Reading substitutions in a minibinder for a DUF4304 protein

The binder covers a patch of strands, loops and a helix end on a DUF4304 domain-containing protein from an unclassified Lysinibacillus. The patch mixes aromatic and aliphatic side chains with lysines.

Target sequence: MIGSPEINKVIRKILSPVLKDNGFEKVNTRRNWGWKDHCILVLDITAVGKYFSDVTGWSPMSVYVELGIYYDFVLPKDGEIKIGTKGELLPKSHQCQLQRQLFCSLDQSKYTNDFDNPAEKERNDIWWIQPDGSNIEEVISDIKQDFITNGLEWLKKKQI

Starting binder, 63 residues: MKPFDEMNKIEKVAFLLIILMSLERAEASAVSSGSSKRIIDSLREGIEITLDAIDYVLEFDKN

Predicted starting complex, target first:
């Protein structure tokens, strides 16, 4: 079974360069920020984890991806904003006033076909990652594609 | 408070975001407490209308 380092290596190879090219000034693998005149672009990658895996059958290393726009002239939705070592604001996606997910376009039925719950079988807001890491490049490439195709348009429309 | 049309772009977006977050809180509370579909749908429509207004201000309003 592979762990976070193997997945993070592929994120840094395939997705992180695209974020750097598209307005994200601080790219830290799973937590990514781009500062604009009056807002902060956010992209977070989150593993579903053991508890969700135990309840649903999704692999615990499976991920979801959230975009956010944090408008610095309005209070955050949740908690205090972390401040980086250079004094920069580092909001999480759930603290942003506007959020959306990216969506999986892969056919994941070979991993989810035996799920009892139809909602879990049919959802497209999580990417299945195989415990042996065999599909990591395919997953991260699909995340990159949805970011390019849909995420960038949303970020451009919402930023100020 | 000044009239909406006298607000600058930042003030308009801030005002609409406060409305949006209030509607989102109301919708979440309605869902978790098992409110009627009509109430939940009305709150969701309000959220969509507010998002459309924010989009319009961001795209077309003068700074």
């Amino acid at each position: 079974m592979i762990g976070s380092p193997e997945i993070n290596k592929v994120i840094r190879k395939i997705l992180s360069p695209v974020l750097k090219d598209n307005g994200f000034e601080k790219v830290n693998t799973r937590r990514n920020w781009g500062w604009k005149d009056h807002c902060i672009l956010v992209l977070d990658i989150t593993a579903v984890g053991k508890y969700f895996s135990d309840v649903t059958g999704w692999s615990p290393m499976s991920v979801y991806v959230e975009l956010g726009i944090y408008y610095d002239f309005v209070l955050p939705k949740d908690g205090e904003i972390k401040i980086g070592t250079k004094g920069e604001l580092l909001p999480k996606s759930h603290q942003c006033q506007l959020q959306r997910q990216l969506f999986c376009s892969l056919d994941q039925s070979k991993y989810t076909n035996d799920f009892d719950n139809p909602a879990e079988k049919e959802r497209n807001d999580i990417w299945w990652i195989q415990p042996d890491g065999s599909n990591i490049e395919e997953v991260i490439s699909d995340i990159k594609q949805d970011f390019i195709t849909n995420g960038l348009e949303w970020l451009k429309k919402k930023q100020i | 408070m000044k009239p909406f049309d006298e607000m600058n772009k930042i003030e308009k977006v801030a005002f609409l975001l406060i409305i949006l977050m209030s509607l989102e809180r109301a919708e979440a509370s309605a869902v978790s407490s098992g409110s009627s579909k009509r109430i939940i749908d009305s709150l969701r429509e309000g959220i969509e209308i507010t998002l459309d207004a924010i989009d319009y201000v961001l795209e077309f309003d003068k700074n």

The structures here are computed rather than measured, so every effect on binding is a prediction.

At the outset, the binder's first helix lies across the target's Y71, F73, V74, K77, Q97 and L98, and its second meets K157, K158 and I160. Substitutions are always in the binder, and each mutant is compared with the parent sequence, the best design so far.

Are V13->A, L20->I and E24->W together predicted to be affinity-enhancing, affinity-reducing or affinity-neutral? Affinity-reducing. The shorter alanine keeps the target's F73 but no longer reaches Y71, and I20 remains peripheral. Tryptophan lies against the target's K77 but cannot form glutamate's salt bridge. Either loss could matter.

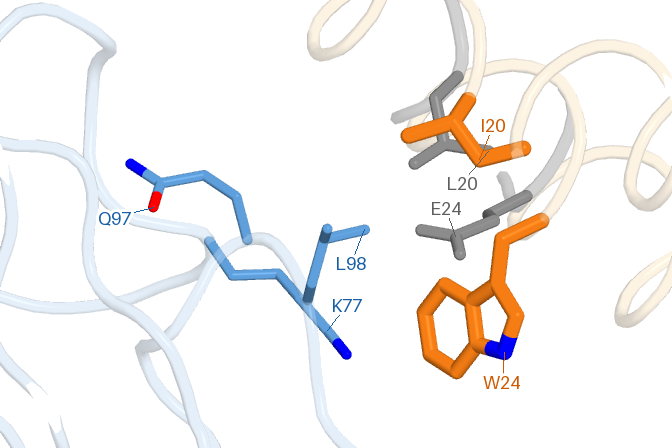
E24->W and L20->I beside the target's K77, Q97 and L98, with old side chains gray, new ones orange and target residues blue. Here and below, any dashes link polar atoms that lie close in one sampled model; the discussion ignores those that don't recur across predictions.

Is predicted binding lower or higher after I10->V, A14->T and L20->A? Much lower, and the binder cannot be placed reliably. In the parent, I10 and A14 both rest on the target's F73. Trimming one and adding a polar branch to the other may spoil that fit, while alanine also shortens position 20.

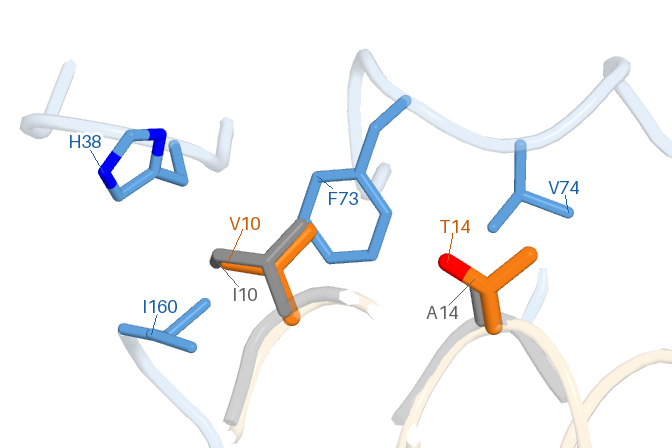
I10->V and A14->T near the target's H38, F73, V74 and I160.

With A14->V, M21->I and D55->Q, would the modelled binder hold the target more firmly? No, far less firmly, with no dependable binding position. Branched side chains replace the small alanine against the target's F73 and the flexible methionine against K77 and Q97, which may crowd both sites. Glutamine also lacks the charge that pairs D55 with the target's K157 and K158.

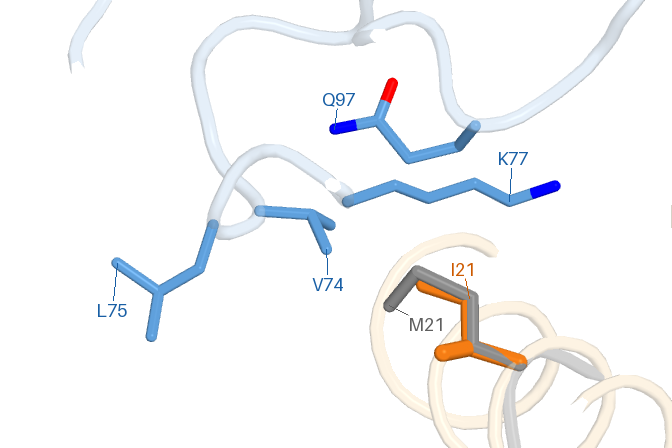
M21->I, overlaid on the parent's pose, near the target's V74, K77 and Q97.

Are V13->L, D61->I and K62->N harmful or helpful to predicted binding? Helpful, apparently. Leucine offers more hydrocarbon to the same target rings, Y71 and F73. Positions 61 and 62 previously had no stable partner; now I61 meets the target's I160 and N62 hydrogen-bonds to the backbone of Q159. Meanwhile the binder's K9 and I10 leave I160, and I10 leaves H38. The credit cannot be divided, and all three substitutions enter the parent sequence.

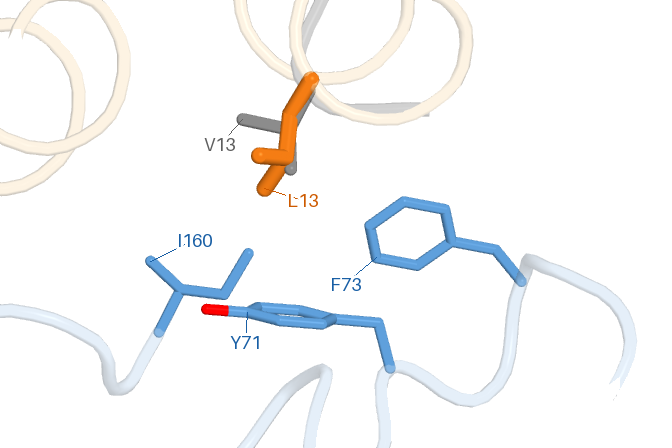
V13->L with the target's Y71, F73 and I160.

A quick check on A14->L, L17->E and L20->Y: predicted gain, loss or wash? A large loss, leaving the complex poorly defined. The parent's L17 nestles among the target's Y71, V74 and L98, where burying a charge is probably costly. The added bulk at 14 and 20 may compound the problem.

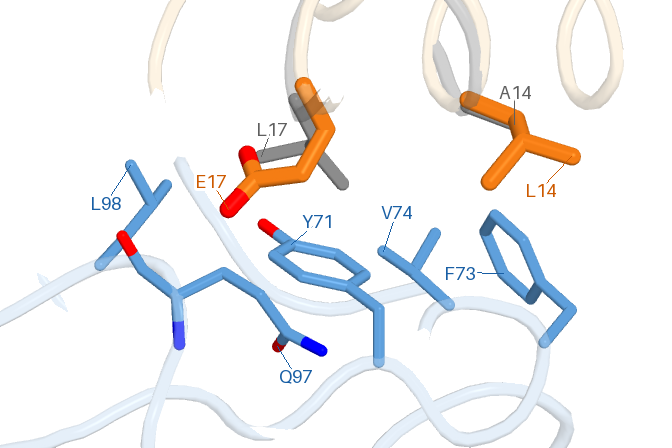
L17->E and A14->L, overlaid on the parent's pose, near the target's Y71, F73, V74 and L98.

Could I18->L, L51->V, D55->Y and L58->E cost the binder some of its predicted grip? Yes, it loosens greatly, and no trustworthy arrangement emerges. Tyrosine removes D55's salt bridge to the target's K158, and glutamate replaces the leucine lying along that lysine. I18 and L51 only graze the target, though changing them might disturb the binder's own packing.

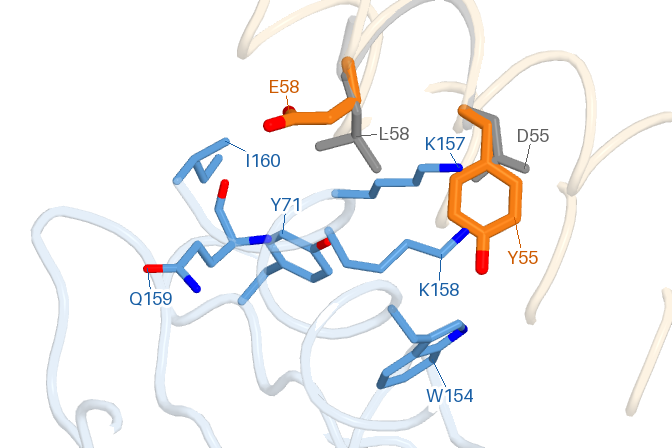
D55->Y and L58->E, overlaid on the parent's pose, near the target's K157, K158 and I160.

How do N8->T, S29->A, I40->V and E45->R classify: predicted to enhance affinity, reduce it or leave it alone? They enhance it. None of these positions touches the target consistently before or after, so contacts do not explain the gain. Alanine's preference for helices might contribute. All four are carried into the parent sequence.

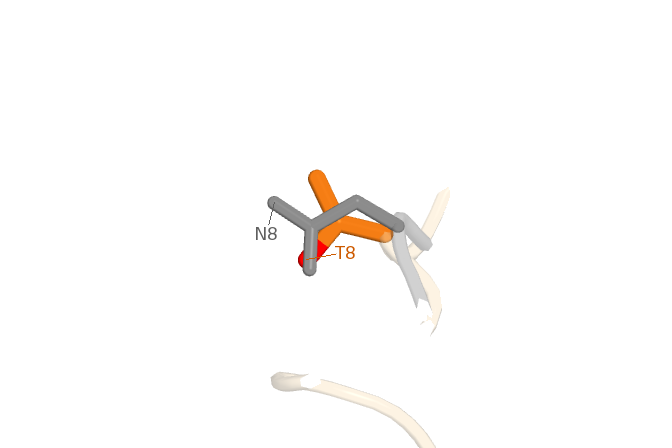
N8->T, with no target residue near enough to draw.

Does computed binding go down or up with I10->Y, L58->R, I61->K and N62->D? Far down, with the binder's placement uncertain. Arginine and lysine replace hydrophobic residues that meet the target's K158 and I160, and could be repelled by this lysine-rich stretch. The residues facing the target's F73 and Q159 change too, so the cause is unresolved.

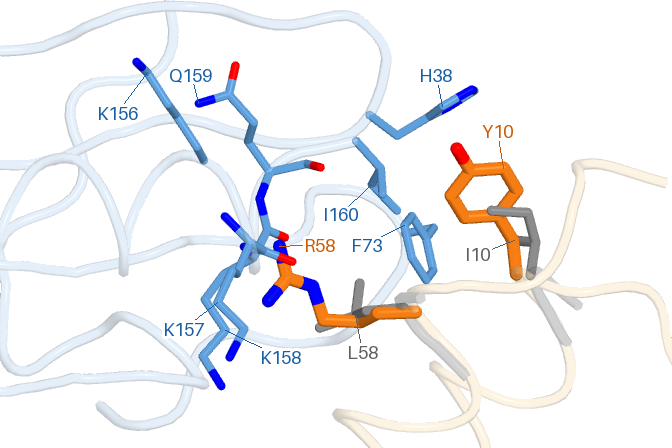
L58->R and I10->Y, overlaid on the parent's pose, near the target's F73, K158 and I160.

Would I10->W, R25->W and I54->E be expected to give a firmer hold? No, a much weaker one. W10 does reach beyond the target's F73 to H38 and I160, and the binder's D55 regains K157. However, the hydrogen bond that the parent's R25 makes to the target's K77 backbone disappears, and E54 only brushes L98, where isoleucine fits closely. Charge at that hydrophobic spot plausibly outweighs the additions.

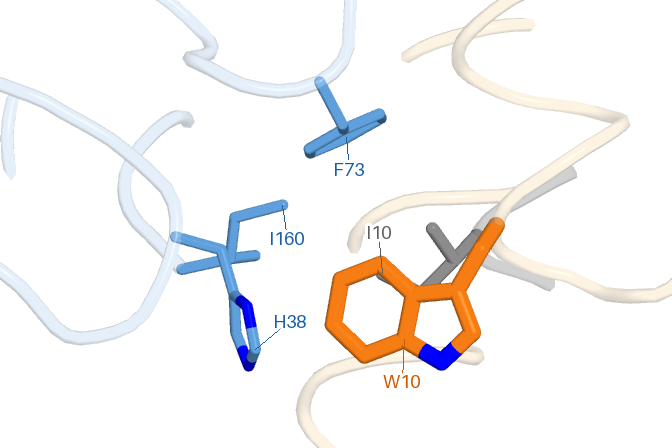
I10->W with the target's H38, F73 and I160.

Do A14->P, I18->R, E24->H and I54->V harm or help the modelled interaction? They harm it severely. P14 still touches the target's F73, but proline tends to distort helices, which may be why the binder's I10, L13 and L17 lose F73, Y71 and L98 respectively. H24 gives up the salt bridge to the target's K77, while positions 18 and 54 keep similar contacts.

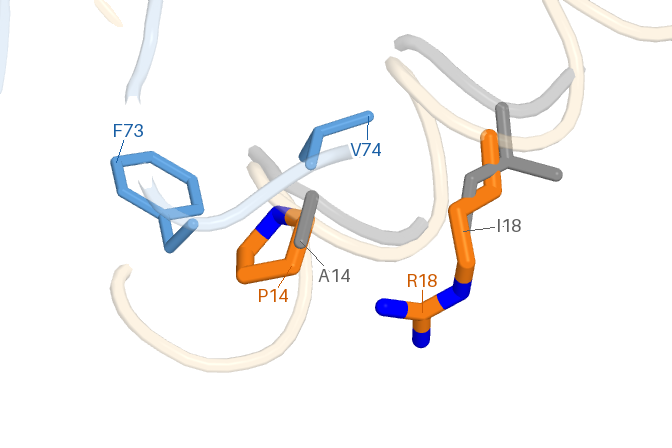
A14->P and I18->R beside the target's F73 and V74.

Gain, loss or wash for I10->T, L20->V and I54->V? A predicted loss. Threonine still meets the target's F73 but is less hydrophobic. V20 loses a faint contact with Q97 and L98, and V54 now only skims L98. Thinner hydrophobic coverage is a reasonable explanation.

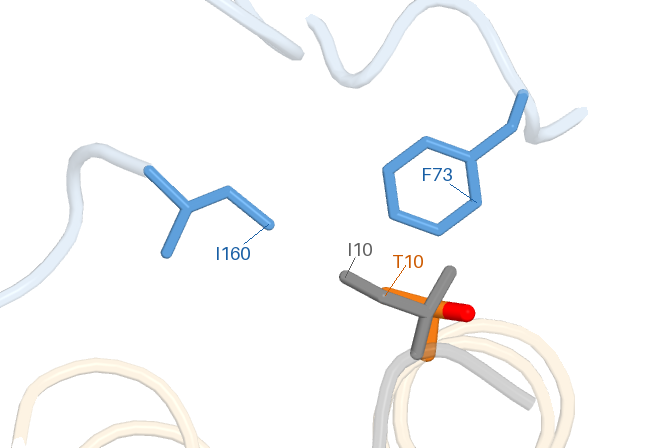
I10->T near the target's F73 and I160.

Might L20->M, E24->R and R25->Q loosen the predicted grip? Yes, they do. Methionine stays at the margin, but both the salt bridge and the backbone hydrogen bond to the target's K77 vanish, and the binder's I54 slips off L98. Arginine at 24 puts like charge beside the lysine, a likely source of the penalty.

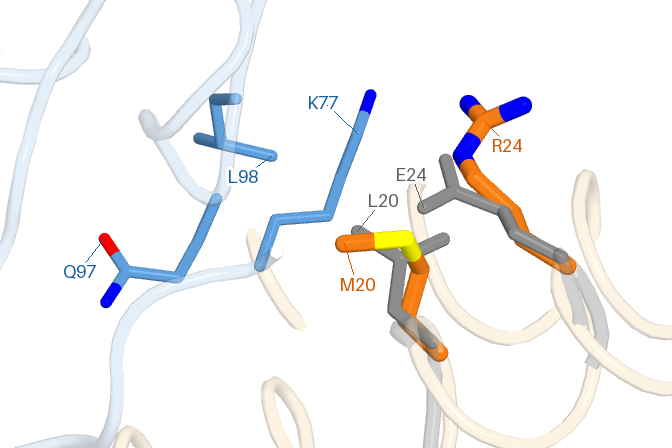
L20->M and E24->R near the target's K77, Q97 and L98.

Should L13->W, M21->W, R25->W and N62->I be classed as enhancing, reducing or neutral for predicted affinity? Strongly reducing, and the model finds no convincing fit. Tryptophan may be too large for L13's place against the target's Y71 and F73, or M21's against K77 and Q97. The residues that hydrogen-bond to the target's backbone at K77 and Q159 are also replaced.

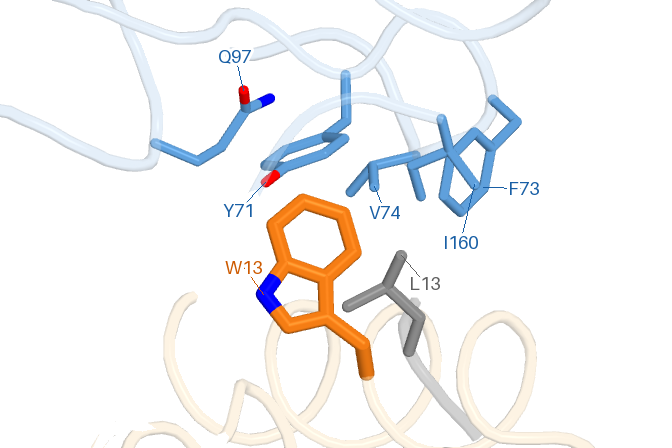
L13->W near the target's Y71, F73 and V74.

Is binding predicted to be lower or higher after R25->K, D41->N, E48->Q and I61->T? Neither; it is essentially the same, and the parent stays. Positions 41 and 48 remain out of contact. K25 drops the bond to the target's K77 backbone, T61 leaves I160, and the binder's N62 releases Q159. The binder's L13 and M21 also lose Y71 and Q97, while I10 picks up H38. These lost contacts seem dispensable here.

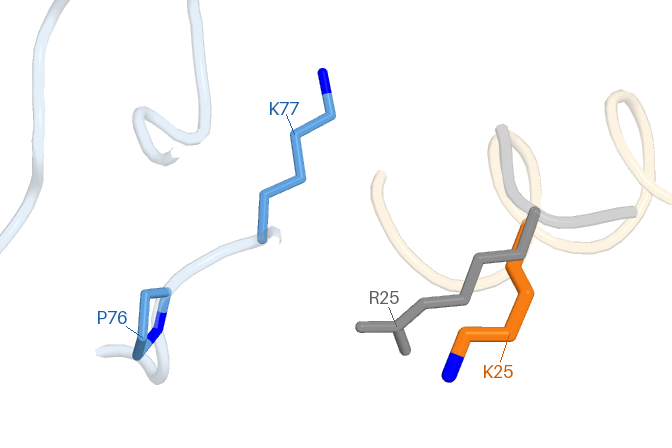
R25->K beside the target's P76 and K77.

With S33->A, K37->D, E48->Q and N62->K, would the binder hold on more firmly in the model? No, about as firmly as before, so the parent is kept. The first three positions stay clear of the target. K62 trades the Q159 backbone for that of K156 and K157 and touches I160, while the binder's D55 and L58 add K157 and I160. A longer set of contacts need not bring a predicted advantage.

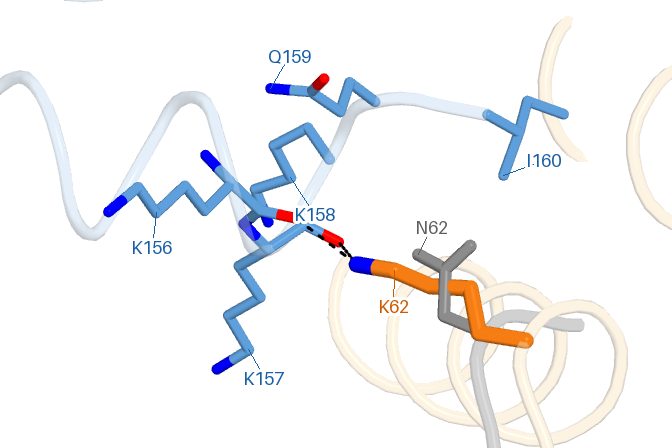
N62->K with the target's K156, K157, Q159 and I160.

Harmful or helpful: L17->P, I18->V, M21->I and L58->F? Very harmful, by prediction, with no credible docking. Proline removes the leucine lodged among the target's Y71, V74 and L98 and probably kinks the helix. The other changes, including those facing the target's K77 and K158, cannot be judged separately.

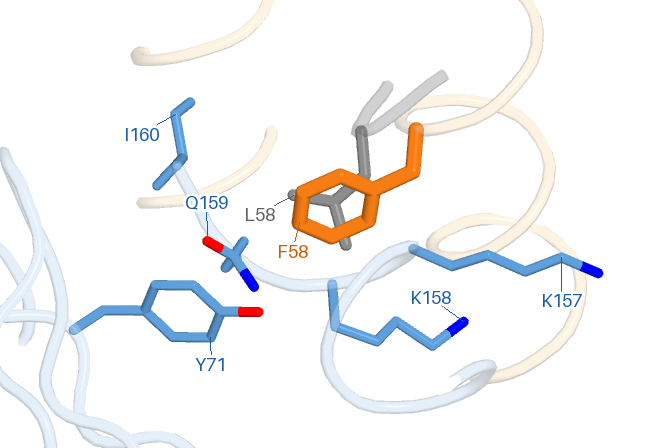
L58->F near the target's Y71, K157, K158 and I160.

Do L51->N, D55->F and N62->M add up to a computed gain, loss or wash? A loss. F55 merely grazes the target's lysines where aspartate pairs with K158, and M62 has no lasting partner. N51 stays marginal, and the binder's I54 and L13 lose L98 and Y71. Since N62's bond can disappear without penalty, the salt bridge and weakened packing are likelier causes.

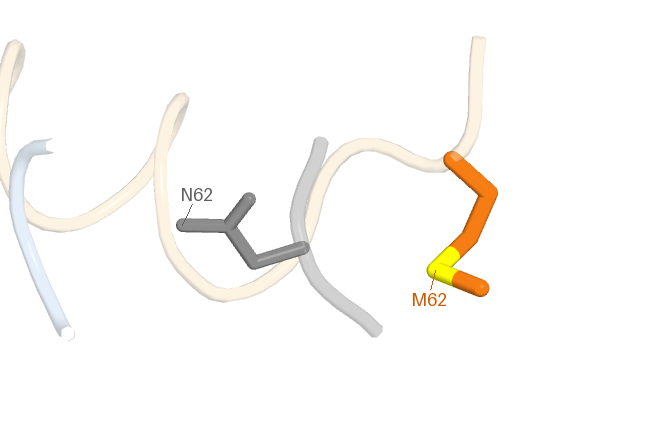
N62->M, with the parent overlaid on the mutant's pose and no target residue near enough to draw.

Could L13->E, I18->M, L51->I and I54->V weaken the expected grip? Yes, sharply, and the binding position becomes unreliable. Glutamate puts a charge where leucine covers the target's Y71 and F73, probably a poor match for those rings. The other three swaps are milder, though valine shortens the residue facing the target's L98.

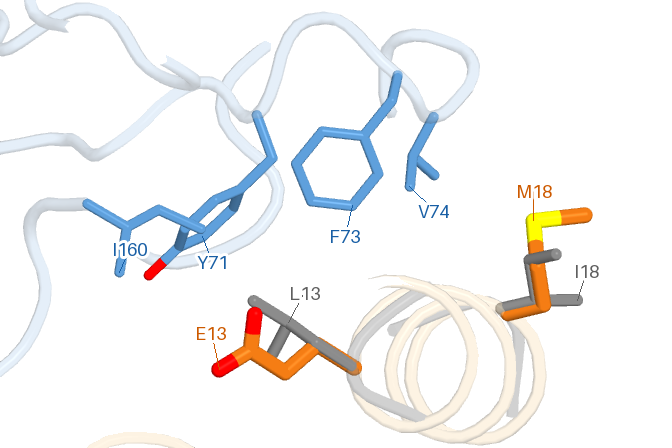
L13->E and I18->M, overlaid on the parent's pose, near the target's Y71, F73 and V74.

Which describes L17->M, I18->L and M21->K: predicted to raise affinity, lower it or be neutral? They lower it greatly. M17 keeps the target's Y71 and V74 but exchanges L98 for Q97, L18 remains peripheral, and the binder's L13 loses Y71. K21 abandons methionine's contacts with the target's K77 and Q97, perhaps through repulsion between the lysines.

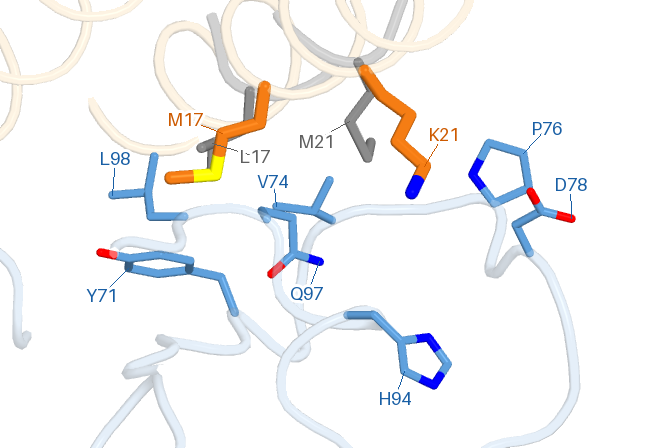
L17->M and M21->K near the target's Y71, V74, Q97 and L98.

The best design carries V13->L, D61->I and K62->N together with N8->T, S29->A, I40->V and E45->R. It is predicted to bind better than the start, and its interface is modelled with confidence.

Final binder: MKPFDEMTKIEKLAFLLIILMSLERAEAAAVSSGSSKRIVDSLRRGIEITLDAIDYVLEFINN

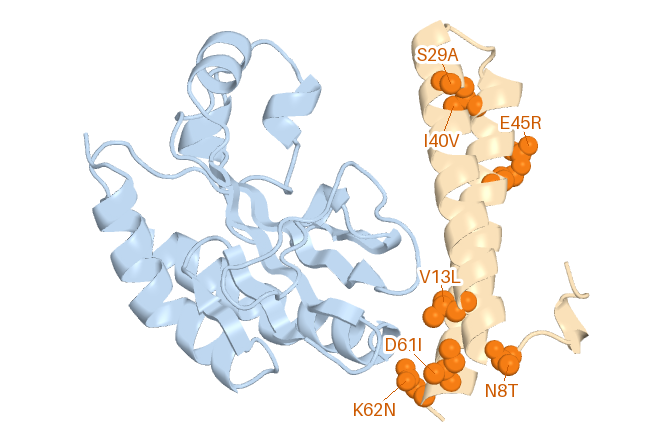
The final complex, with the target pale blue, the binder pale orange and side chains that differ from the start as orange spheres.

Because substitutions always come in groups, preferences at single positions are inferences. The predictions favor an unbroken first helix with a hydrophobic face: isoleucine at 10, leucine at 13 and a small alanine at 14 around the target's F73 and Y71, then leucine at 17 among Y71, V74 and L98. They also favor flexible methionine at 21 against the target's K77 and Q97, and isoleucine at 54 against L98.

Around that core, the target's lysines appear to want acidic partners, E24 for K77 and D55 for K158, with leucine at 58 lying along K158. Binder positions 25, 61 and 62 add edge contacts but look more tolerant. The predictions argue against charges or prolines in the hydrophobic face, bulky replacements at 13, 14 and 21, shorter side chains at 10 and 54, and positive charge at 21, 24 or 58.